Biochemist: The target is YloU, an alkaline shock family protein from Actinomycetes, and the binder is a 74-residue minibinder.

Target sequence: MTSAATELAGVTARPEATELPGATTIDERVVRRIAARAATEVAGVEPDVRVRAEVVGTGATLHVRLPVRYPSPVARVTDACRAHLIARTEALTGLTVPRVDIEVSAMVPEPPERRVR

Starting binder: MSKEEKEEIKKALKDFFKKQGINYKLSKIEDDYVVYRGTEEEIDLLARKFVNDYRIRINKDGDFYLLYIRPKKQ

Predicted starting complex, target first:
Amino acid sequence: MTSAATELAGVTARPEATELPGATTIDERVVRRIAARAATEVAGVEPDVRVRAEVVGTGATLHVRLPVRYPSPVARVTDACRAHLIARTEALTGLTVPRVDIEVSAMVPEPPERRVR
Amino acid sequence: MSKEEKEEIKKALKDFFKKQGINYKLSKIEDDYVVYRGTEEEIDLLARKFVNDYRIRINKDGDFYLLYIRPKKQ
């Protein structure tokens, strides 16, 4: 499938990608963006999440580097992240996500946050 | 991962548990990781201790968690 060529500049992400007919190939970059976004939605996760996705057939394996906010309970945060990533990625791509490997890349102290615009 | 790196990680685990007064529990050594199976509290403590010096991965195993540890050098 060559639809990911140089013509991507004018293409908007379609909200209906989850209604894919048959064995449609999903771009690994799309899976990465979905998973990275989903990870930032989890309480205790810092924004600098990095994801690598490997799509084989109808399955996707996710490898996540997850910065966790200190003093959040890291085991619970990784467990919540795994569940959320599976649910969101499967819902939006139609792929099965049989494996999510979560590496904790840092435990980042929460800085004082007093400024709101 | 080299045998020396595996032994370093094993020693760090033993030293950590000795200082905490916790009985050392069985850990596995795989080709690329030292693996410790423990409770949520044990994993939280170990992760805080090891995250700056090692690459760590966490997975759930029933009522326990698995902590995979390898050197940051890749």

Where do they meet?

Structural biologist: The site spans a target helix, a strand and nearby loops. The binder's third strand pairs with the backbone of target Ile102 and Val104, while its second helix lies against target Pro73, Arg76 and Met107. All structures and effects on binding here are a computational model's presumably reasonable guesses, not measurements.

Biochemist: What happens with tyrosine in place of Arg55, lysine in place of Arg57 and leucine in place of Tyr65?

Structural biologist: This variant is predicted to diminish binding, so the start remains the running best. The arginines' salt bridges to target Glu103 and Asp101 disappear, and Leu65 hardly reaches target Ala75. Losing charge pairs along the strand probably matters.

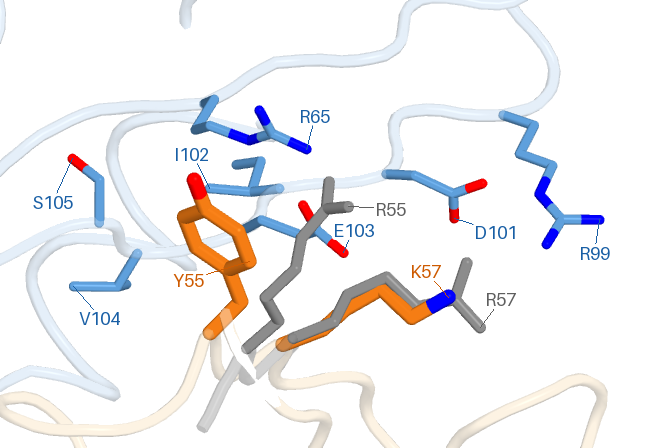
Lysine in place of Arg57 and tyrosine in place of Arg55 near target Asp101 and Glu103, with old side chains gray, new ones orange and target residues blue. The close-ups each come from a single predicted structure, whose polar contacts are dashed; the text follows the consensus of the predictions, so the two can differ.

Biochemist: And threonine in place of Lys10, asparagine in place of Asp44 and arginine in place of Lys60?

Structural biologist: Together they are predicted to boost binding, giving a new running best. Asn44 keeps the hydrogen bonds to the backbone of target Val74 and Ala75, Arg60 adds packing to the salt bridge with target Asp79, and position 10 makes no lasting contact. The broader arginine head may help, but no substitution is isolated.

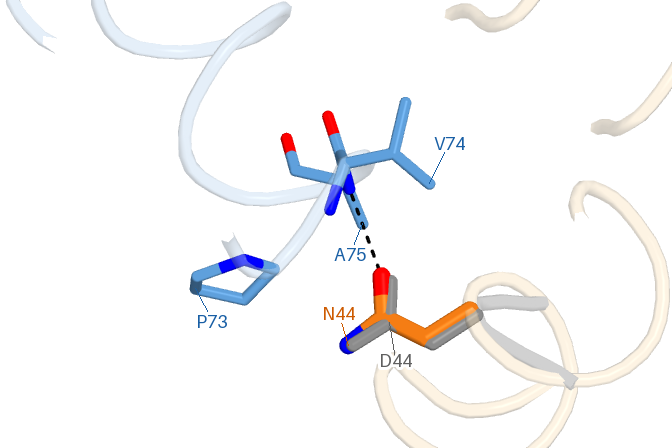
Asparagine in place of Asp44, beside target Pro73, Val74 and Ala75.

Biochemist: What about valine in place of Arg48, lysine in place of Arg60 and tryptophan in place of Tyr65?

Structural biologist: Predicted binding hardly changes, so none is kept. Val48 holds target Tyr70 but loses Met107, Lys60 retains only the salt bridge, and Trp65 covers the same residues as tyrosine.

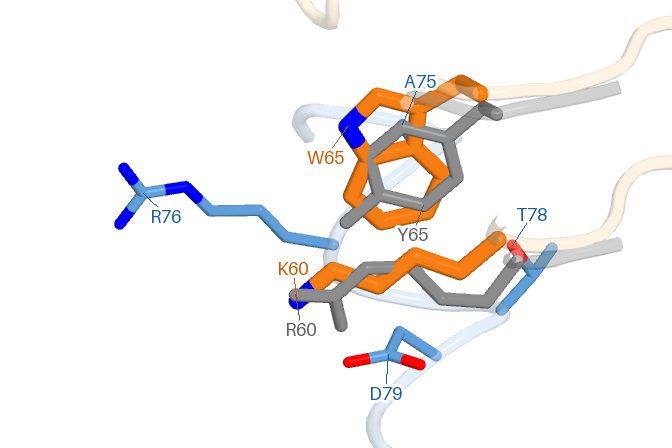
Tryptophan in place of Tyr65 and lysine in place of Arg60, near target Ala75 and Asp79.

Biochemist: Aspartate in place of Glu40, valine in place of Ile43 and tyrosine in place of Asn44?

Structural biologist: Binding is expected to stay level, and the running best stands. Asp40 still pairs with target Arg76, and Val43 still meets target Ala75. Tyr44 trades hydrogen bonds for packing on target Pro71, Ser72, Val74 and Met107, perhaps an even exchange.

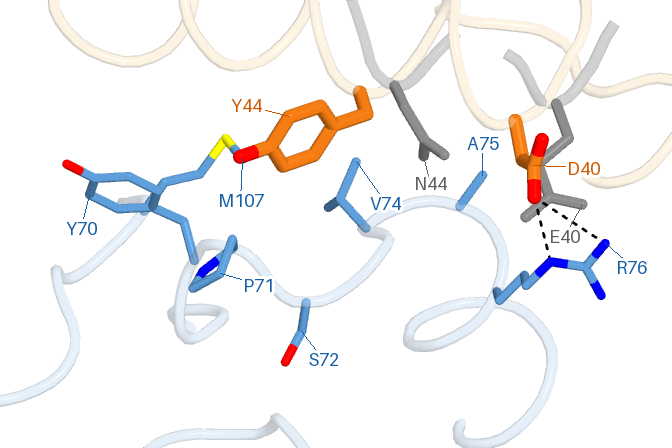
Tyrosine in place of Asn44 and aspartate in place of Glu40, near target Val74 and Arg76.

Biochemist: How about phenylalanine in place of Glu40, aspartate in place of Arg55 and tyrosine in place of Ile56?

Structural biologist: That is predicted to diminish binding sharply and is dropped. Phe40 cannot form the salt bridge to target Arg76. Asp55 gains one with target Arg65 but faces the likewise negative Glu103. Tyr56 preserves the strand pairing, so charge is a plausible cause.

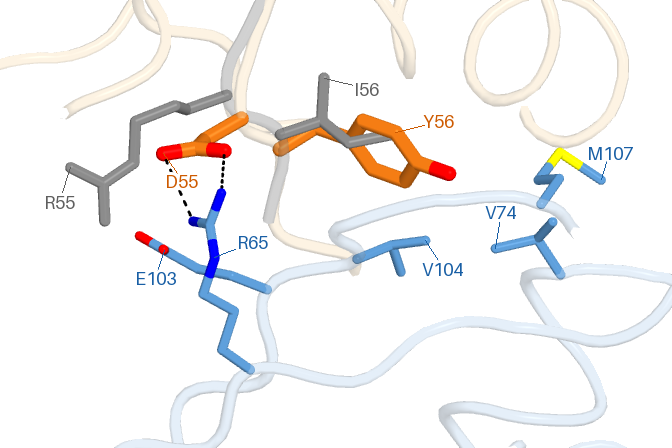
Tyrosine in place of Ile56 and aspartate in place of Arg55, near target Arg65, Glu103 and Val104.

Biochemist: Glutamine in place of Glu40, phenylalanine in place of Ile43 and threonine in place of Ile56?

Structural biologist: Modelled binding is greatly diminished, so these are discarded. The salt bridge to target Arg76 goes, and polar Thr56 hydrogen-bonds to target Val104 instead of packing against it. Bulky Phe43 reaches target Val74 while binder Ile58 loses it, possibly through crowding.

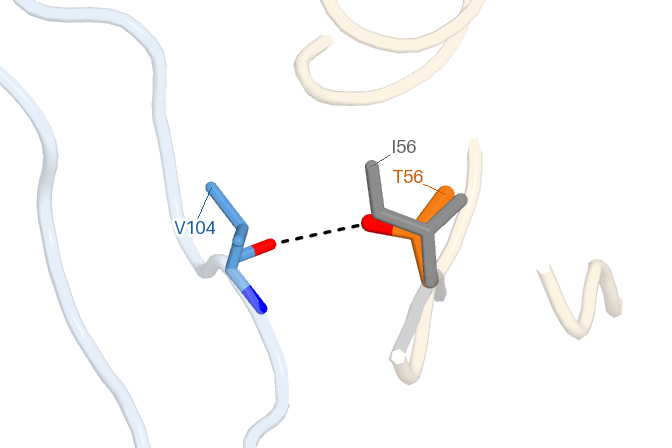
Threonine in place of Ile56, beside target Val104.

Biochemist: What of leucine in place of Ile56, serine in place of Asn59 and tryptophan in place of Tyr65?

Structural biologist: No real change is predicted, and nothing carries forward. Leu56 keeps its backbone bond to target Val104 without the packing, Ser59 gives up the hydrogen bond to target Arg82, and Trp65 packs as tyrosine does. Those lost contacts seem dispensable.

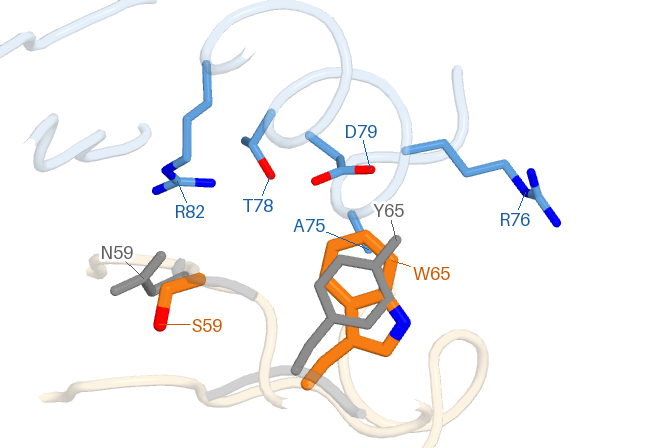
Tryptophan in place of Tyr65 and serine in place of Asn59, near target Asp79 and Arg82.

Biochemist: Lysine in place of Arg55, glutamine in place of Arg57 and tyrosine in place of Ile58?

Structural biologist: The set is predicted to diminish binding severely and is rejected. No reliable binding arrangement emerges, so the new contacts are unknown. Glutamine cannot keep the salt bridge to target Asp101, and tyrosine may be too large for isoleucine's space by target Val74 and Thr78.

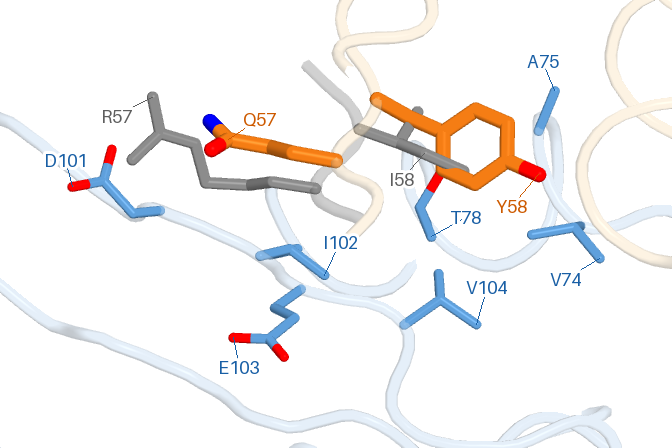
Tyrosine in place of Ile58 and glutamine in place of Arg57, with target Val74, Thr78 and Asp101.

Biochemist: And proline in place of Arg48, aspartate in place of Asn59 and lysine in place of Arg60?

Structural biologist: Computed binding holds steady, as does the running best. Although proline often strains helices, Pro48 still rests on target Tyr70 and Met107. Asp59 forms a salt bridge with target Arg82, and Lys60 maintains the one with target Asp79.

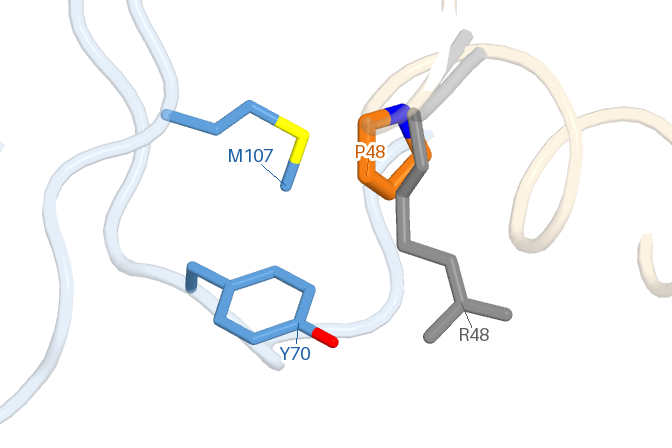
Proline in place of Arg48, beside target Tyr70 and Met107.

Biochemist: Aspartate in place of Glu40, valine in place of Ala47 and methionine in place of Arg55?

Structural biologist: These are predicted to diminish binding and are left behind. Val47 gains packing on target Val74 and Met107, but here the shorter Asp40 loses its salt bridge to target Arg76, and neutral Met55 loses the one to target Glu103. The losses apparently outweigh the gain.

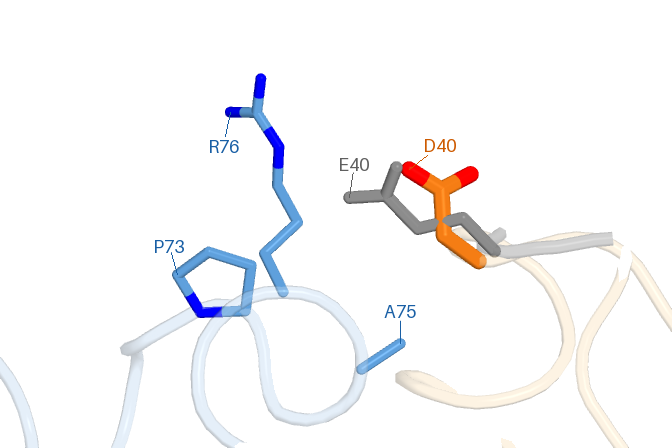
Aspartate in place of Glu40, near target Ala75 and Arg76.

Biochemist: What about valine in place of Ile43, valine in place of Ala47 and phenylalanine in place of Tyr65?

Structural biologist: A boost in binding is predicted, and this becomes the running best. Where alanine only grazes the target, Val47 packs against its Val74 and Val104. Val43 draws back from target Ala75, while Phe65 stays on it. Filling the hydrophobic patch with the salt bridges intact may explain the combined gain.

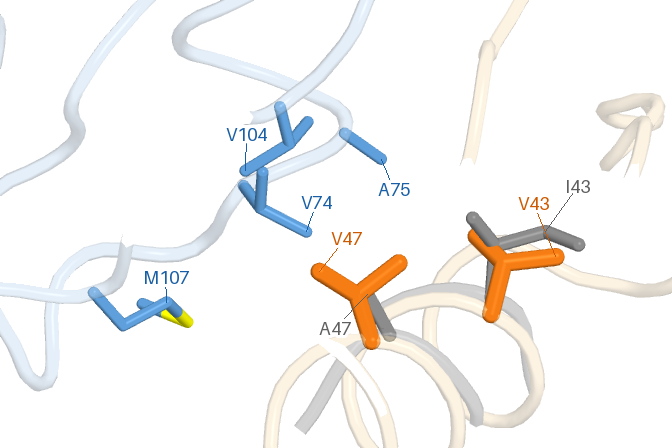
Valine in place of both Ala47 and Ile43, near target Val74, Ala75 and Val104.

Biochemist: Arginine in place of Lys25, leucine in place of Ile56 and threonine in place of Asn59?

Structural biologist: The prediction is essentially unchanged, so they are not adopted. Loop position 25 has no stable target contact, Leu56 preserves the strand pairing, and Thr59 loses only a glancing touch on target Arg82.

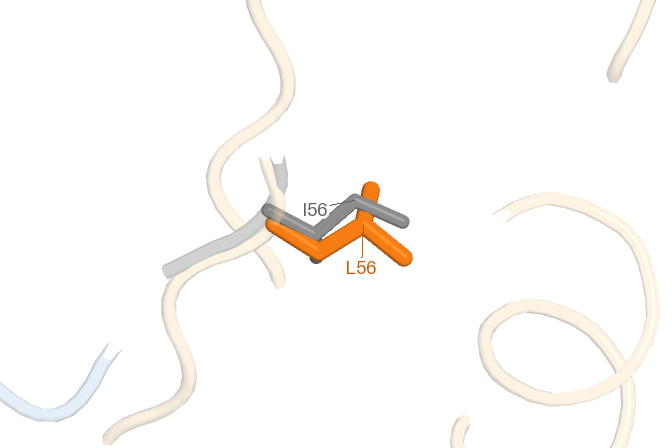
Leucine in place of Ile56, with no target residue close enough to draw.

Biochemist: Alanine in place of Val51, glutamate in place of Arg57 and glutamine in place of Ile58?

Structural biologist: This variant is predicted to diminish binding strongly and is set aside. Ala51 scarcely reaches target Val104, Ala106 and Met107, which valine covers. Glu57 turns the salt bridge with target Asp101 into likely repulsion. Gln58 hydrogen-bonds to target Thr78 but brings a polar group into a largely nonpolar spot.

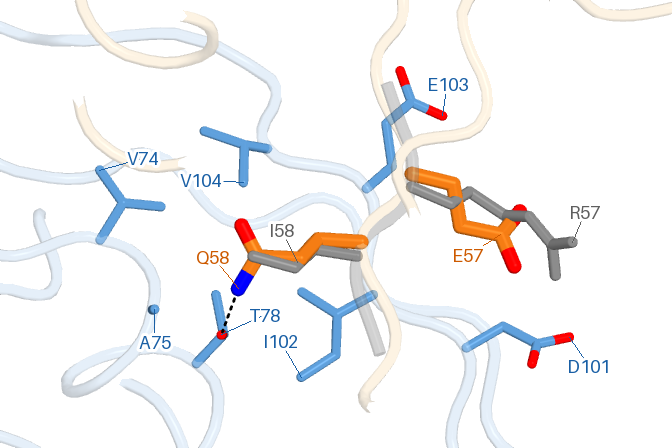
Glutamine in place of Ile58 and glutamate in place of Arg57, near target Thr78 and Asp101.

Biochemist: And valine in place of each of Glu40, Arg60 and Phe65?

Structural biologist: Expected binding is heavily diminished, leaving the running best as it is. The binder moves to another surface, around target Ile34 and Leu92. Without the salt bridges to target Arg76 and Asp79 or the ring on Ala75, it presumably lacks anchors at the original site.

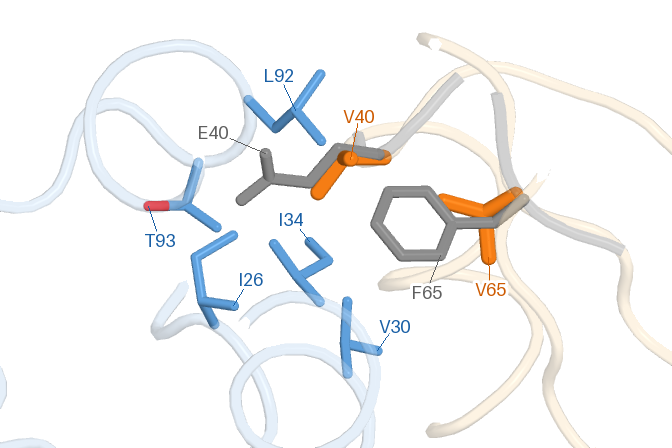
Valine in place of Glu40 and Phe65 near target Ile34 and Leu92, with the old binder laid onto the new pose.

Biochemist: Proline in place of Ser27, leucine in place of Ile56 and tyrosine in place of Asn59?

Structural biologist: They are predicted to boost binding, and all join the running best. Tyr59 packs against and hydrogen-bonds to target Asp101, whereas asparagine only brushes target Arg82. Pro27 sits in a loop without steady contact, and Leu56 keeps the backbone bond. Tyrosine's reach is a plausible reason, though it is not tested alone.

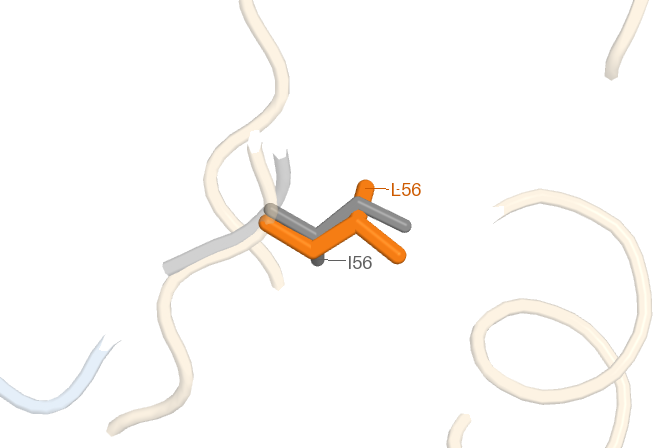
Leucine in place of Ile56, with no target residue near enough to show.

Biochemist: What about leucine in place of Arg48, tryptophan in place of Ile58 and valine in place of Phe65?

Structural biologist: Predicted binding is diminished by a wide margin, so none is retained. The binder shifts, and Trp58 loses the backbone hydrogen bonds to target Ile102 and Arg82, suggesting that its bulk pries the strands apart. Leu48 and Val65 still touch target Tyr70 and Ala75, respectively.

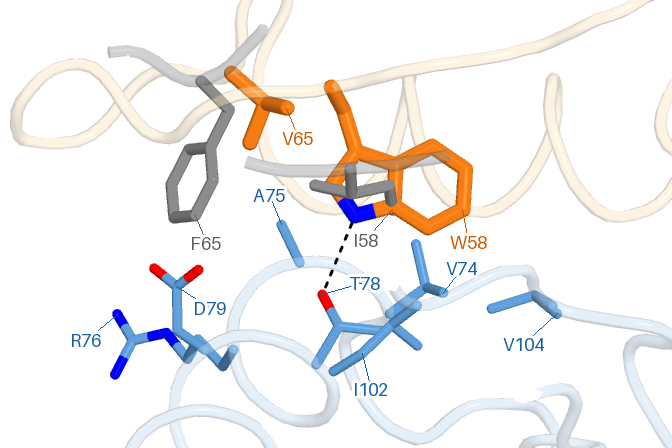
Tryptophan in place of Ile58 and valine in place of Phe65, near target Ala75, Thr78 and Ile102.

Biochemist: Which design is best overall?

Structural biologist: The one carrying Thr10, Pro27, Val43, Asn44, Val47, Leu56, Tyr59, Arg60 and Phe65. Together these are predicted to boost binding greatly over the start, with a confidently modelled interface.

Its sequence: MSKEEKEEITKALKDFFKKQGINYKLPKIEDDYVVYRGTEEEVNLLVRKFVNDYRLRIYRDGDFFLLYIRPKKQ

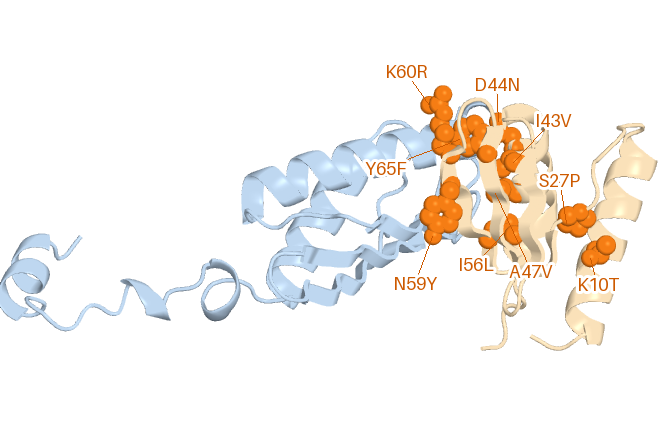
The whole final complex, with the target pale blue, the binder pale orange and side chains that differ from the start as orange spheres.

Biochemist: So what does this target want from a binder?

Structural biologist: The predictions favor a strand paired with target Val104 and Ile102 through binder positions 56 and 58, with leucine or isoleucine at 56 and isoleucine at 58. Binder Val47 and Val51 cover the hydrophobic patch around target Val104, and an aromatic ring at 65 rests on target Ala75. Around these, binder Glu40, Arg55, Arg57 and Arg60 pair with target Arg76, Glu103, Asp101 and Asp79, respectively. Binder Asn44 and Tyr59 supply hydrogen bonds, though those positions, like 48, tolerate variety.

Since the substitutions come in groups, individual roles remain inferences. Still, the predictions argue against removing or reversing the paired charges, shrinking position 51 or 65, and putting a bulky aromatic or polar side chain at 56 or 58.